# An antibody against the helices and loops of a MerR-type domain

How does an antibody grip a surface that offers exposed backbone, small hydrophobic patches and charges of both signs? Polar groups must give up water to meet their partners, and nonpolar groups must find room to pack. That is the problem posed by our target, an HTH merR-type domain-containing protein from Variovorax. Every structure and outcome here is a computed prediction, with no assay behind it.

The target sequence: MQHSEAQRQRITTALTSSRVATHQKLRPNGASTLCGVSKATLLRWEKQREDFPKPARPTPRVTLYDRDRLLAFIEAVQGVPA

The starting antibody Fv: VH: EVQLVESGGGLIQPGGSLRLSCAASGFTFFLIAMSWVRQAPGKGLEWVSVIQIDGTAQYADSVKGRFTISRDNSKNTLYLQMSSLRAEDTAVYYCARLTVTSGGYWGQGTMVTVSS VL: DIQMTQSPFTLSASVGDRVTITCRASQSIEGLLNWYQQKPGKAPKLLIYAASYLASGVPSRFSGSESGTDFTLTISSLQPEDFATYYCQQASSFPLTFGQGTKVEIK

In silico complex, binder last:
């Protein structure tokens, strides 16, 4: 589908800002490795940190984290000090 | 600027022990998972160990029970305690930030030679 | 354990060539793949993280892509400073594992 120039720029900005794209679900092991913490810490952050991207639970046994949102969260938390 | 400086390498006999250190600067050390990666002469890269920001450690099977990773956040220093060293542990040991972000950095390495 | 298989092991190329290096994971790694460049006597340097994101300060001639468990590093126009060994590394599960490396040499 063709988008106008303004629509393309808005879509690009949204993808850059939110880092949302397809194929980007992580199971708890991948999320743990990406964030550099245990799975227990991921669960604690979900409860304690308002800025932590909440995972989806399509079933009780499946937890899925958005990869790009986790990347953005970690980059904000772990940002290179001045 | 990010800097990682390894030290403590050297020549040691099989069965010996050695402690590697990595001095970190230019970033908030306690917020970053830190790894050791090694490279035998003329060979590829092998991940050795990680210590995560919550203190959880993981090890490659080849070093479990013999190596211990630790960190001192007050000194911005990462450690690798090696014991029961073997010839196959001979390698350059790198201190690395192996984050899946733009912030991945490596030190220049310290050479460990295990030989009679 | 997740095995990472790189292809080719060695690649001969000229300045200006388009170079493609492939890395295959033995199972799904959910796009958690880094590419590194290493020159003789030097530490590896991060090029690409999370399969397709360019690391800070890396020239735009480098790009990464993924399809299933296959990952590709592309150099669109090879420069003299690009002759080096390249490694992929998965970050999906422990133990973290690297491909065996691809040496890019002057033709």
């Amino acid at each position: 589908m063709q988008h106008s120039e303004a629509q393309r720029q808005r879509i690009t900005t949204a993808l850059t800002s939110s880092r949302v794209a397809t194929h980007q679900k992580l199971r708890p092991n991948g999320a743990s490795t990406l964030c550099g913490v245990s799975k227990a810490t991921l669960l604690r952050w979900e409860k304690q940190r308002e800025d932590f991207p909440k995972p989806a639970r399509p079933t009780p046994r499946v937890t899925l984290y958005d990869r790009d949102r986790l990347l953005a969260f970690i980059e904000a938390v772990q940002g290179v000090p001045a | 600027e990010v800097q990682l400086v390894e030290s403590g390498g050297g020549l040691i006999q099989p069965g010996g022990s050695l402690r590697l250190s990595c001095a970190a600067s230019g970033f908030t050390f306690f917020l970053i998972a830190m790894s050791w990666v090694r490279q035998a002469p003329g060979k590829g890269l092998e991940w050795v160990s990680v210590i995560q920001i919550d203190g959880t450690a993981q090890y490659a099977d080849s070093v479990k029970g013999r190596f211990t990773i630790s960190r001192d956040n007050s000194k911005n220093t990462l450690y690798l305690q090696m014991s029961s060293l073997r010839a196959e542990d001979t390698a350059v040991y790198y201190c690395a930030r192996l984050t899946v972000t733009s912030g991945g950095y490596w030190g220049q390495g310290t050479m460990v030679t295990v030989s009679s | 354990d997740i095995q990472m298989t790189q292809s080719p092991f060695t690649l001969s190329a000229s300045v200006g060539d388009r170079v493609t290096i492939t890395c295959r994971a033995s199972q799904s790694i959910e796009g958690l793949l880094n590419w590194y460049q290493q020159k003789p006597g030097k530490a590896p340097k991060l090029l690409i993280y999370a399969a397709s994101y360019l690391a800070s300060g890396v020239p735009s001639r480098f790009s990464g892509s993924e399809s299933g468990t296959d990952f590709t590093l592309t150099i669109s126009s090879l420069q003299p400073e690009d002759f080096a060994t390249y490694y992929c590394q998965q970050a999906s599960s422990f133990p973290l594992t690297f491909g065996q490396g691809t040496k890019v040499e002057i033709k």

Numbering runs sequentially along each chain. Residues marked heavy or light belong to the antibody, and all others to the target. Each mutant is built on the best design so far, which we call the reference.

## The Gly36 loop and the light-chain edge

We begin with heavy I53P/D54Q, in CDR-H2. Heavy Ile53 makes a backbone hydrogen bond with Gly36 and packs on Val37 and Trp45. Heavy Asp54 lies against Val37 and Ser38, hydrogen-bonding to Ser38 and Thr41.

Predicted binding deteriorates sharply, and no reliable pose emerges. Proline has no backbone NH to donate, and glutamine is longer than aspartate and uncharged. Either could disrupt this closely fitted loop.

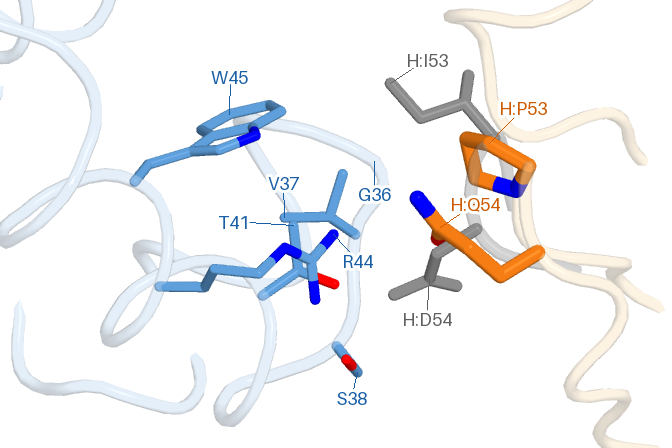
Heavy I53P/D54Q laid onto the reference pose near Gly36, Val37, Ser38 and Thr41, with old side chains gray, new ones orange and target residues blue. The close-ups each come from a single predicted structure, whose polar contacts are dashed; the text counts only contacts that most of the models share.

Now take light Y53L/S93D. Light Tyr53 hydrogen-bonds to Asp68 and packs on Leu71, while light Ser93 only grazes Thr33.

This mutant likely ranks above the reference as a binder, and it takes over that role. The leucine hardly reaches Leu71, but the aspartate packs against Asn29 and hydrogen-bonds to it. Light Glu30 gains packing on Arg27, while light Glu66 loses its salt bridge with Arg67 and heavy Thr101 its packing on Glu75. The Asn29 bond may outweigh the losses, though we cannot separate the two substitutions.

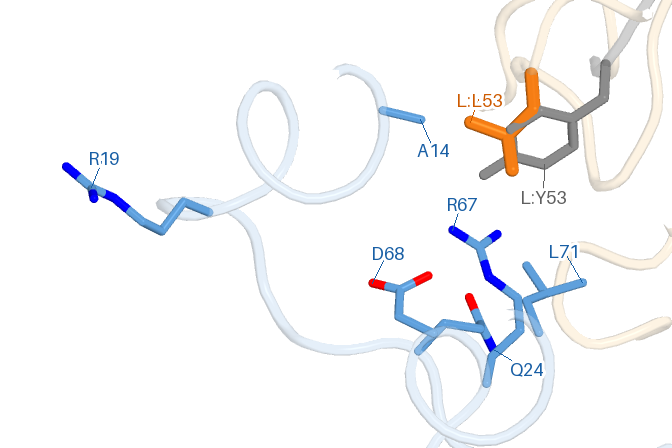
Light Y53L beside Arg67, Asp68 and Leu71.

Next, heavy Q52D comes with light A91F/S92D/F94H. Heavy Gln52 rests on Gly36 and Val37 and bonds to the Val37 backbone. In CDR-L3, the backbones of light Ala91 and light Ser92 bond to Thr33 and Gly30 respectively, and light Phe94 packs on Thr33.

The complex is predicted to hold together far less tightly. The new phenylalanine keeps the Thr33 bond and reaches Leu34, but both aspartates and the histidine make only glancing contact. Placing carboxylates near uncharged surface without good partners is plausibly costly.

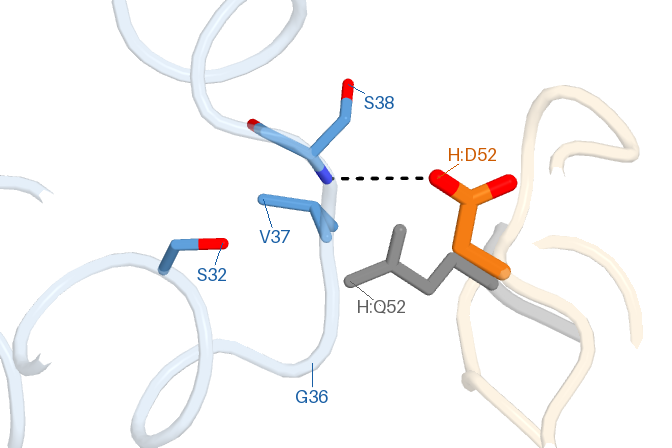
Heavy Q52D beside Gly36, Val37 and Ser38.

Heavy Q52L/S102R changes the same glutamine, along with a CDR-H3 serine that just brushes Glu75.

The antibody becomes neither a tighter nor a weaker predicted binder, so the reference stands. Leucine keeps the packing on Gly36 and Val37 without the hydrogen bond, suggesting that the bond is dispensable. The arginine scarcely meets Glu75.

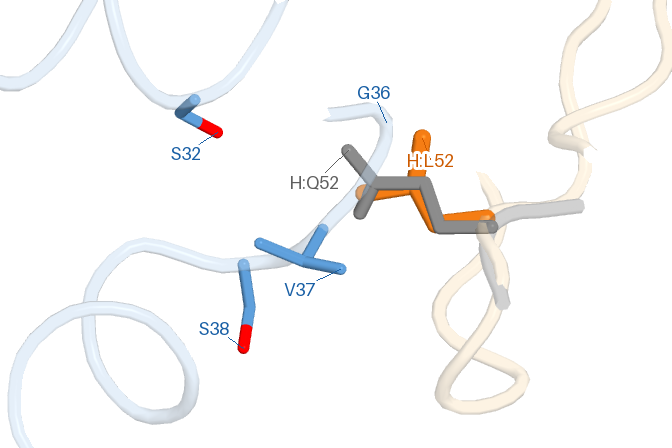
Heavy Q52L beside Gly36 and Val37.

Consider heavy T56D with light S92V. Heavy Thr56 is in faint contact with Ser38, and light Ser92 has its backbone bond to Gly30.

Swapped into the reference, the pair boosts predicted binding, and we carry both forward. The aspartate now packs on Ser38, and the valine preserves the Gly30 bond. Closer contact at Ser38 may help, or valine may steady its loop, but neither substitution is tested alone.

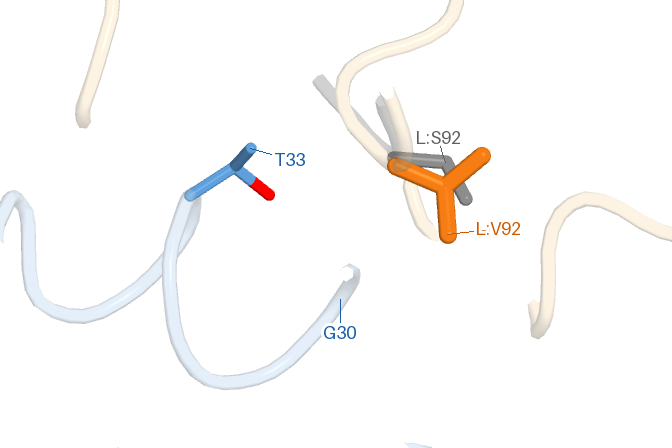
Light S92V beside Gly30 and Thr33.

## Around Thr33, Val37 and Glu75

We turn to heavy Q52V/D56Y/T99L with light S52D. Heavy Gln52 holds Gly36 and Val37, heavy Asp56 sits on Ser38, and heavy Thr99 skims Leu34 and Gly36. Light Ser52 has no regular partner.

Predicted binding drops steeply. Valine and tyrosine keep the packing at their positions, leucine meets Thr33, and the new aspartate grazes Arg10. The pose moves, gaining contacts with Trp45 and Leu34, while heavy Ile53 loses packing on Gly36 and heavy Asp54 on Val37. That loosening of CDR-H2 may be the cost, though the contacts point to no single cause.

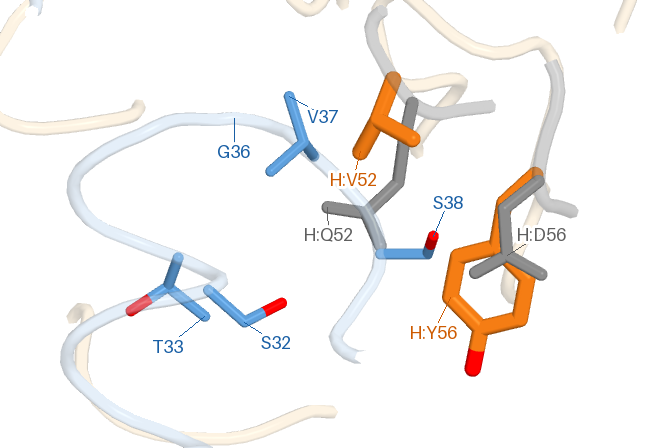
Heavy Q52V/D56Y beside Gly36, Val37 and Ser38.

Heavy Q52T/I53K replaces two neighbours that both pack on Gly36 and Val37 and hydrogen-bond to that stretch of backbone.

Modelled binding deteriorates greatly, with no trustworthy pose to inspect. Threonine is shorter than glutamine and branches close to the backbone, while lysine brings charge to an uncharged patch. Either might spoil the fit.

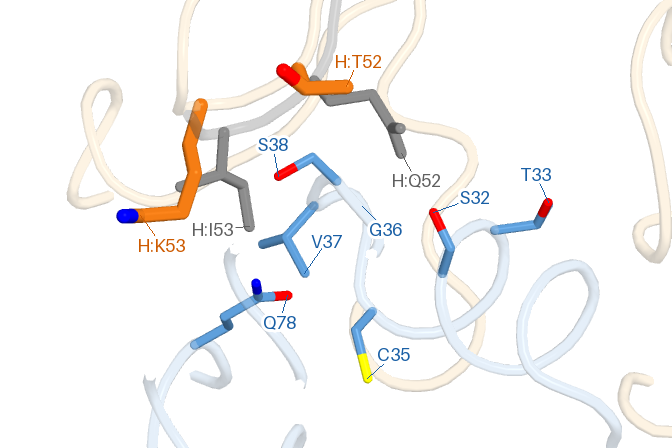
Heavy Q52T/I53K beside Gly36, Val37 and Ser38.

In heavy T28S/Q52L, the threonine has no lasting target contact, and the glutamine is again the one on Gly36 and Val37.

This mutant likely ranks alongside the reference, which we keep. The serine stays out of contact, and leucine again preserves the packing, so it seems an adequate stand-in. Heavy Asp56 loses its contact with Ser38 and light Ala91 its bond to Thr33, at no evident cost.

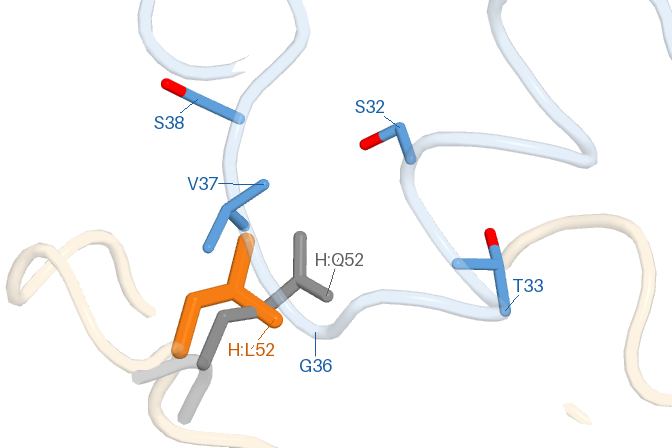
Heavy Q52L with Thr33, Gly36, Val37 and Ser38.

Now combine heavy I53N/D54Y with light V92K/F94Y. The heavy pair supplies hydrogen bonds to Gly36, Ser38 and Thr41. Light Val92 bonds to Gly30 through its backbone, and light Phe94 leans on Thr33.

The predicted complex is much weaker, and its pose is uncertain. A bulky tyrosine is unlikely to reproduce the compact hydrogen bonding of heavy Asp54, although the other substitutions may share the blame.

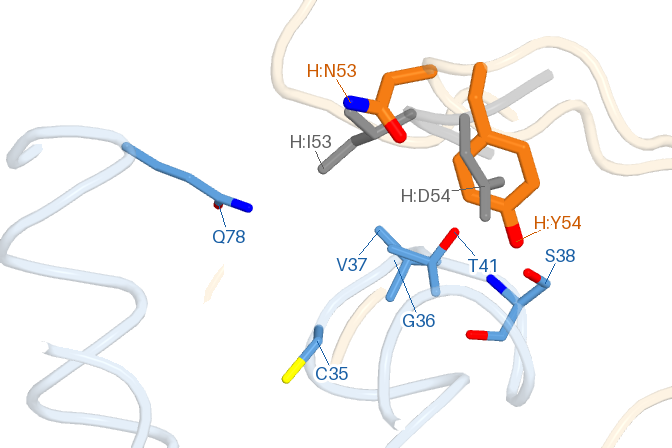
Heavy I53N/D54Y laid onto the reference pose near Gly36, Val37, Ser38 and Thr41.

Heavy S102R with light A55G alters two residues that make no steady contact in this reference.

The antibody is expected to bind about as well as before, and neither is adopted. The arginine forms a salt bridge with Glu75 and packs on Val80, while the glycine touches nothing. Meanwhile heavy Thr101 lets go of Ile74, and light Ala91 and light Phe94 of Thr33. Gains and losses may simply cancel.

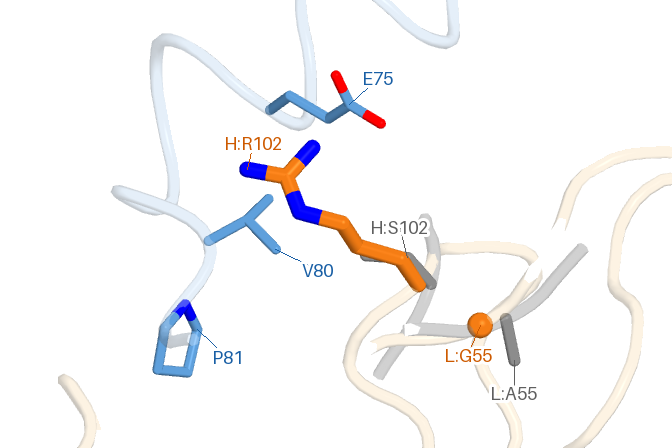
Heavy S102R and light A55G, with Glu75, Val80 and Pro81.

Next we put heavy Q52L/S102R together with light A91L/F94Y. Heavy Gln52 sits on Gly36 and Val37, and heavy Ser102 is unengaged. Light Ala91 and light Phe94 meet Thr33, by a backbone bond and by packing respectively.

The change boosts computed binding, and this mutant becomes the reference. In a shifted pose, heavy Leu52 keeps its packing, heavy Arg102 pairs with Glu75, and both light-chain replacements hold on to Thr33. Light Asp93 stops packing on Asn29. Perhaps the advantage lies in having the salt bridge and the Thr33 contacts together. The heavy pair made no clear difference on an earlier reference, so the light pair may matter, but nothing isolates it.

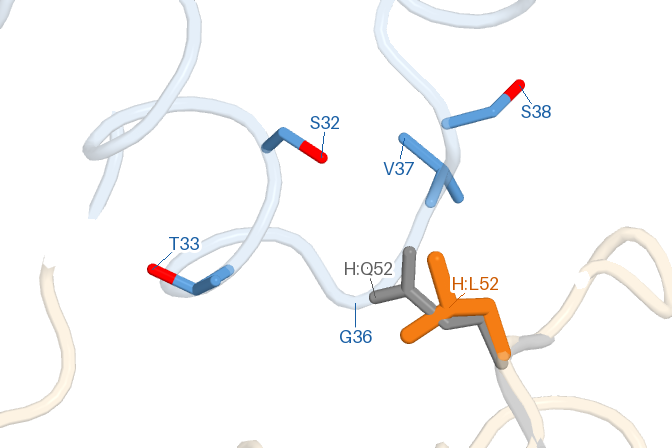
Heavy Q52L with Ser32, Thr33, Gly36 and Val37.

Heavy L52S/D54Q changes the leucine covering Gly36 and Val37 and the aspartate bonded to Ser38 and Thr41.

Predicted binding falls heavily, leaving no dependable pose. Serine offers little packing surface, and glutamine probably cannot match the aspartate's geometry.

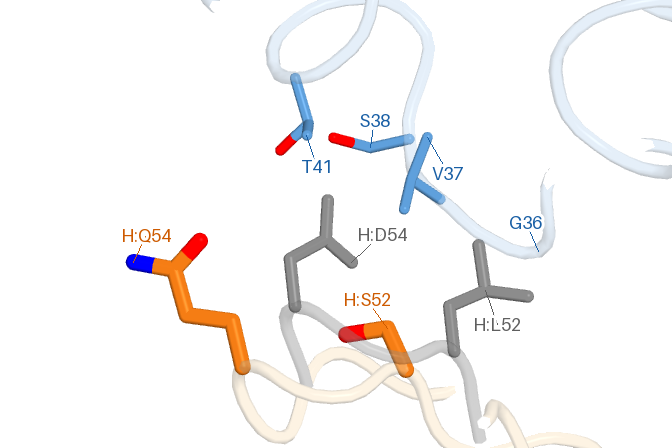
Heavy L52S/D54Q laid onto the reference pose near Gly36, Val37, Ser38 and Thr41.

## Arg27 and the Arg67 helix, with the neighbouring loops

Take light E30D/Y49F. Light Glu30 packs on Leu26 and Arg27 and bonds to the Arg27 backbone. Light Tyr49, a framework residue, hydrogen-bonds to Glu75.

Predicted binding holds steady, and the reference is unchanged. The pose shifts, and the aspartate keeps the Leu26 contact and backbone bond while forming a salt bridge with Arg27. Light Ser28 also bonds to Arg27. Phenylalanine, lacking the hydroxyl, gives up Glu75 and packs on Leu71. This looks like an even trade.

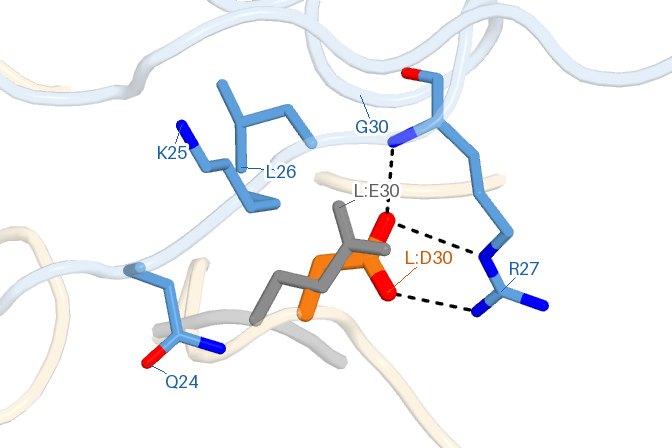
Light E30D beside Leu26, Arg27 and Gly30.

Now heavy I53Q/L98H/R102N joins light A50G. Heavy Ile53 holds Gly36 and Val37, heavy Leu98 brushes Thr33, and heavy Arg102 pairs with Glu75. Light Ala50 packs on Arg67 and bonds to it through its backbone.

The mutant likely ranks level with the reference and is not carried forward. The pose moves and the salt bridge goes, with the asparagine only grazing Gln78, but the histidine gains a bond to the Thr33 backbone. Glycine keeps the Arg67 bond without the packing. Glutamine keeps the Gly36 bond and Val37 contact, which suggests that these matter more than having isoleucine itself.

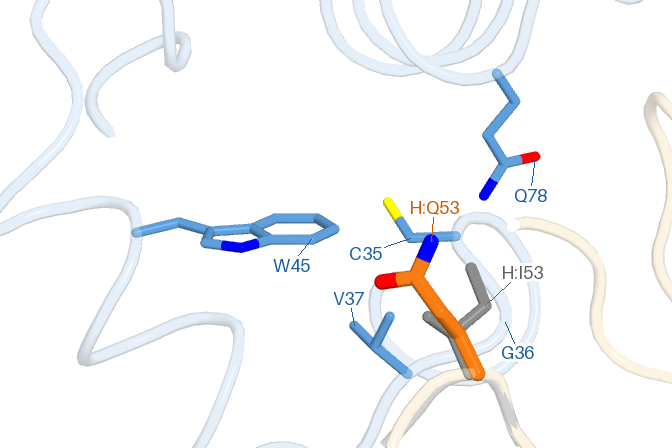
Heavy I53Q beside Gly36, Val37 and Trp45.

Light Y49L/A50T replaces the tyrosine bonded to Glu75 and the alanine against Arg67.

The complex is predicted to be about as tight as the reference, which stays. With the pose shifted, leucine finds no steady partner, while threonine keeps the alanine's contacts and adds a hydrogen bond to Arg67. One polar contact may compensate for the other.

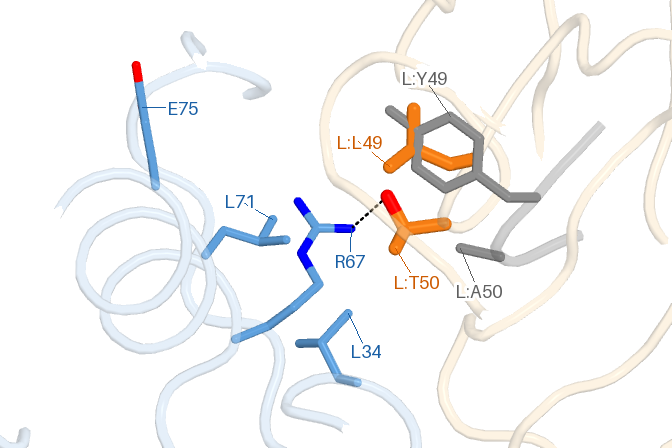
Light Y49L/A50T beside Arg67, Leu71 and Glu75.

## The whole interface

The best design overall carries heavy Q52L/T56D/S102R and light Y53L/A91L/S92V/S93D/F94Y. It is predicted to bind far better than the starting antibody, with a confidently modelled interface.

Its sequence: VH: EVQLVESGGGLIQPGGSLRLSCAASGFTFFLIAMSWVRQAPGKGLEWVSVILIDGDAQYADSVKGRFTISRDNSKNTLYLQMSSLRAEDTAVYYCARLTVTRGGYWGQGTMVTVSS VL: DIQMTQSPFTLSASVGDRVTITCRASQSIEGLLNWYQQKPGKAPKLLIYAASLLASGVPSRFSGSESGTDFTLTISSLQPEDFATYYCQQLVDYPLTFGQGTKVEIK

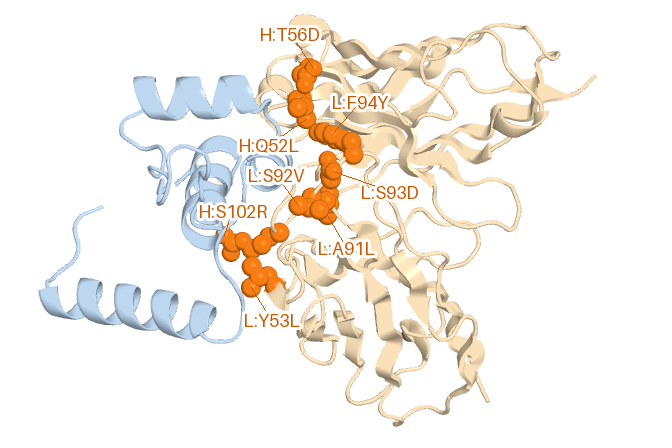
The final complex, with the target pale blue, the antibody pale orange and side chains that differ from the start as orange spheres.

So what does this target want? Above all, the predictions favor a close fit between CDR-H2 and the stretch from Gly36 to Thr41. Heavy 52 suits leucine or glutamine, uncharged and long enough to cover Gly36 and Val37. Heavy 53 should keep its backbone bond to Gly36 and its packing on Val37, as isoleucine and glutamine do. Heavy 54 is best left as aspartate, bonded to Ser38 and Thr41.

Around that core, the predictions favor leucine at light 91 and an aromatic ring at light 94, holding Thr33 by backbone bonding and packing. An acidic residue at light 30 meets Arg27, and a small one at light 50 meets Arg67. Heavy Leu31 and Ile32 engage Gln78, and light Leu32 covers Leu26 and Gly30, though none of these is varied. Heavy Arg102 and light Tyr49 complement Glu75, but each seems replaceable when other contacts compensate.

The predictions argue against aspartate, valine, threonine or serine at heavy 52, proline, lysine or asparagine at heavy 53, and glutamine or tyrosine at heavy 54. Charged residues at light 92 are also suspect. Each of these appears only alongside other substitutions, so the individual blame remains an inference.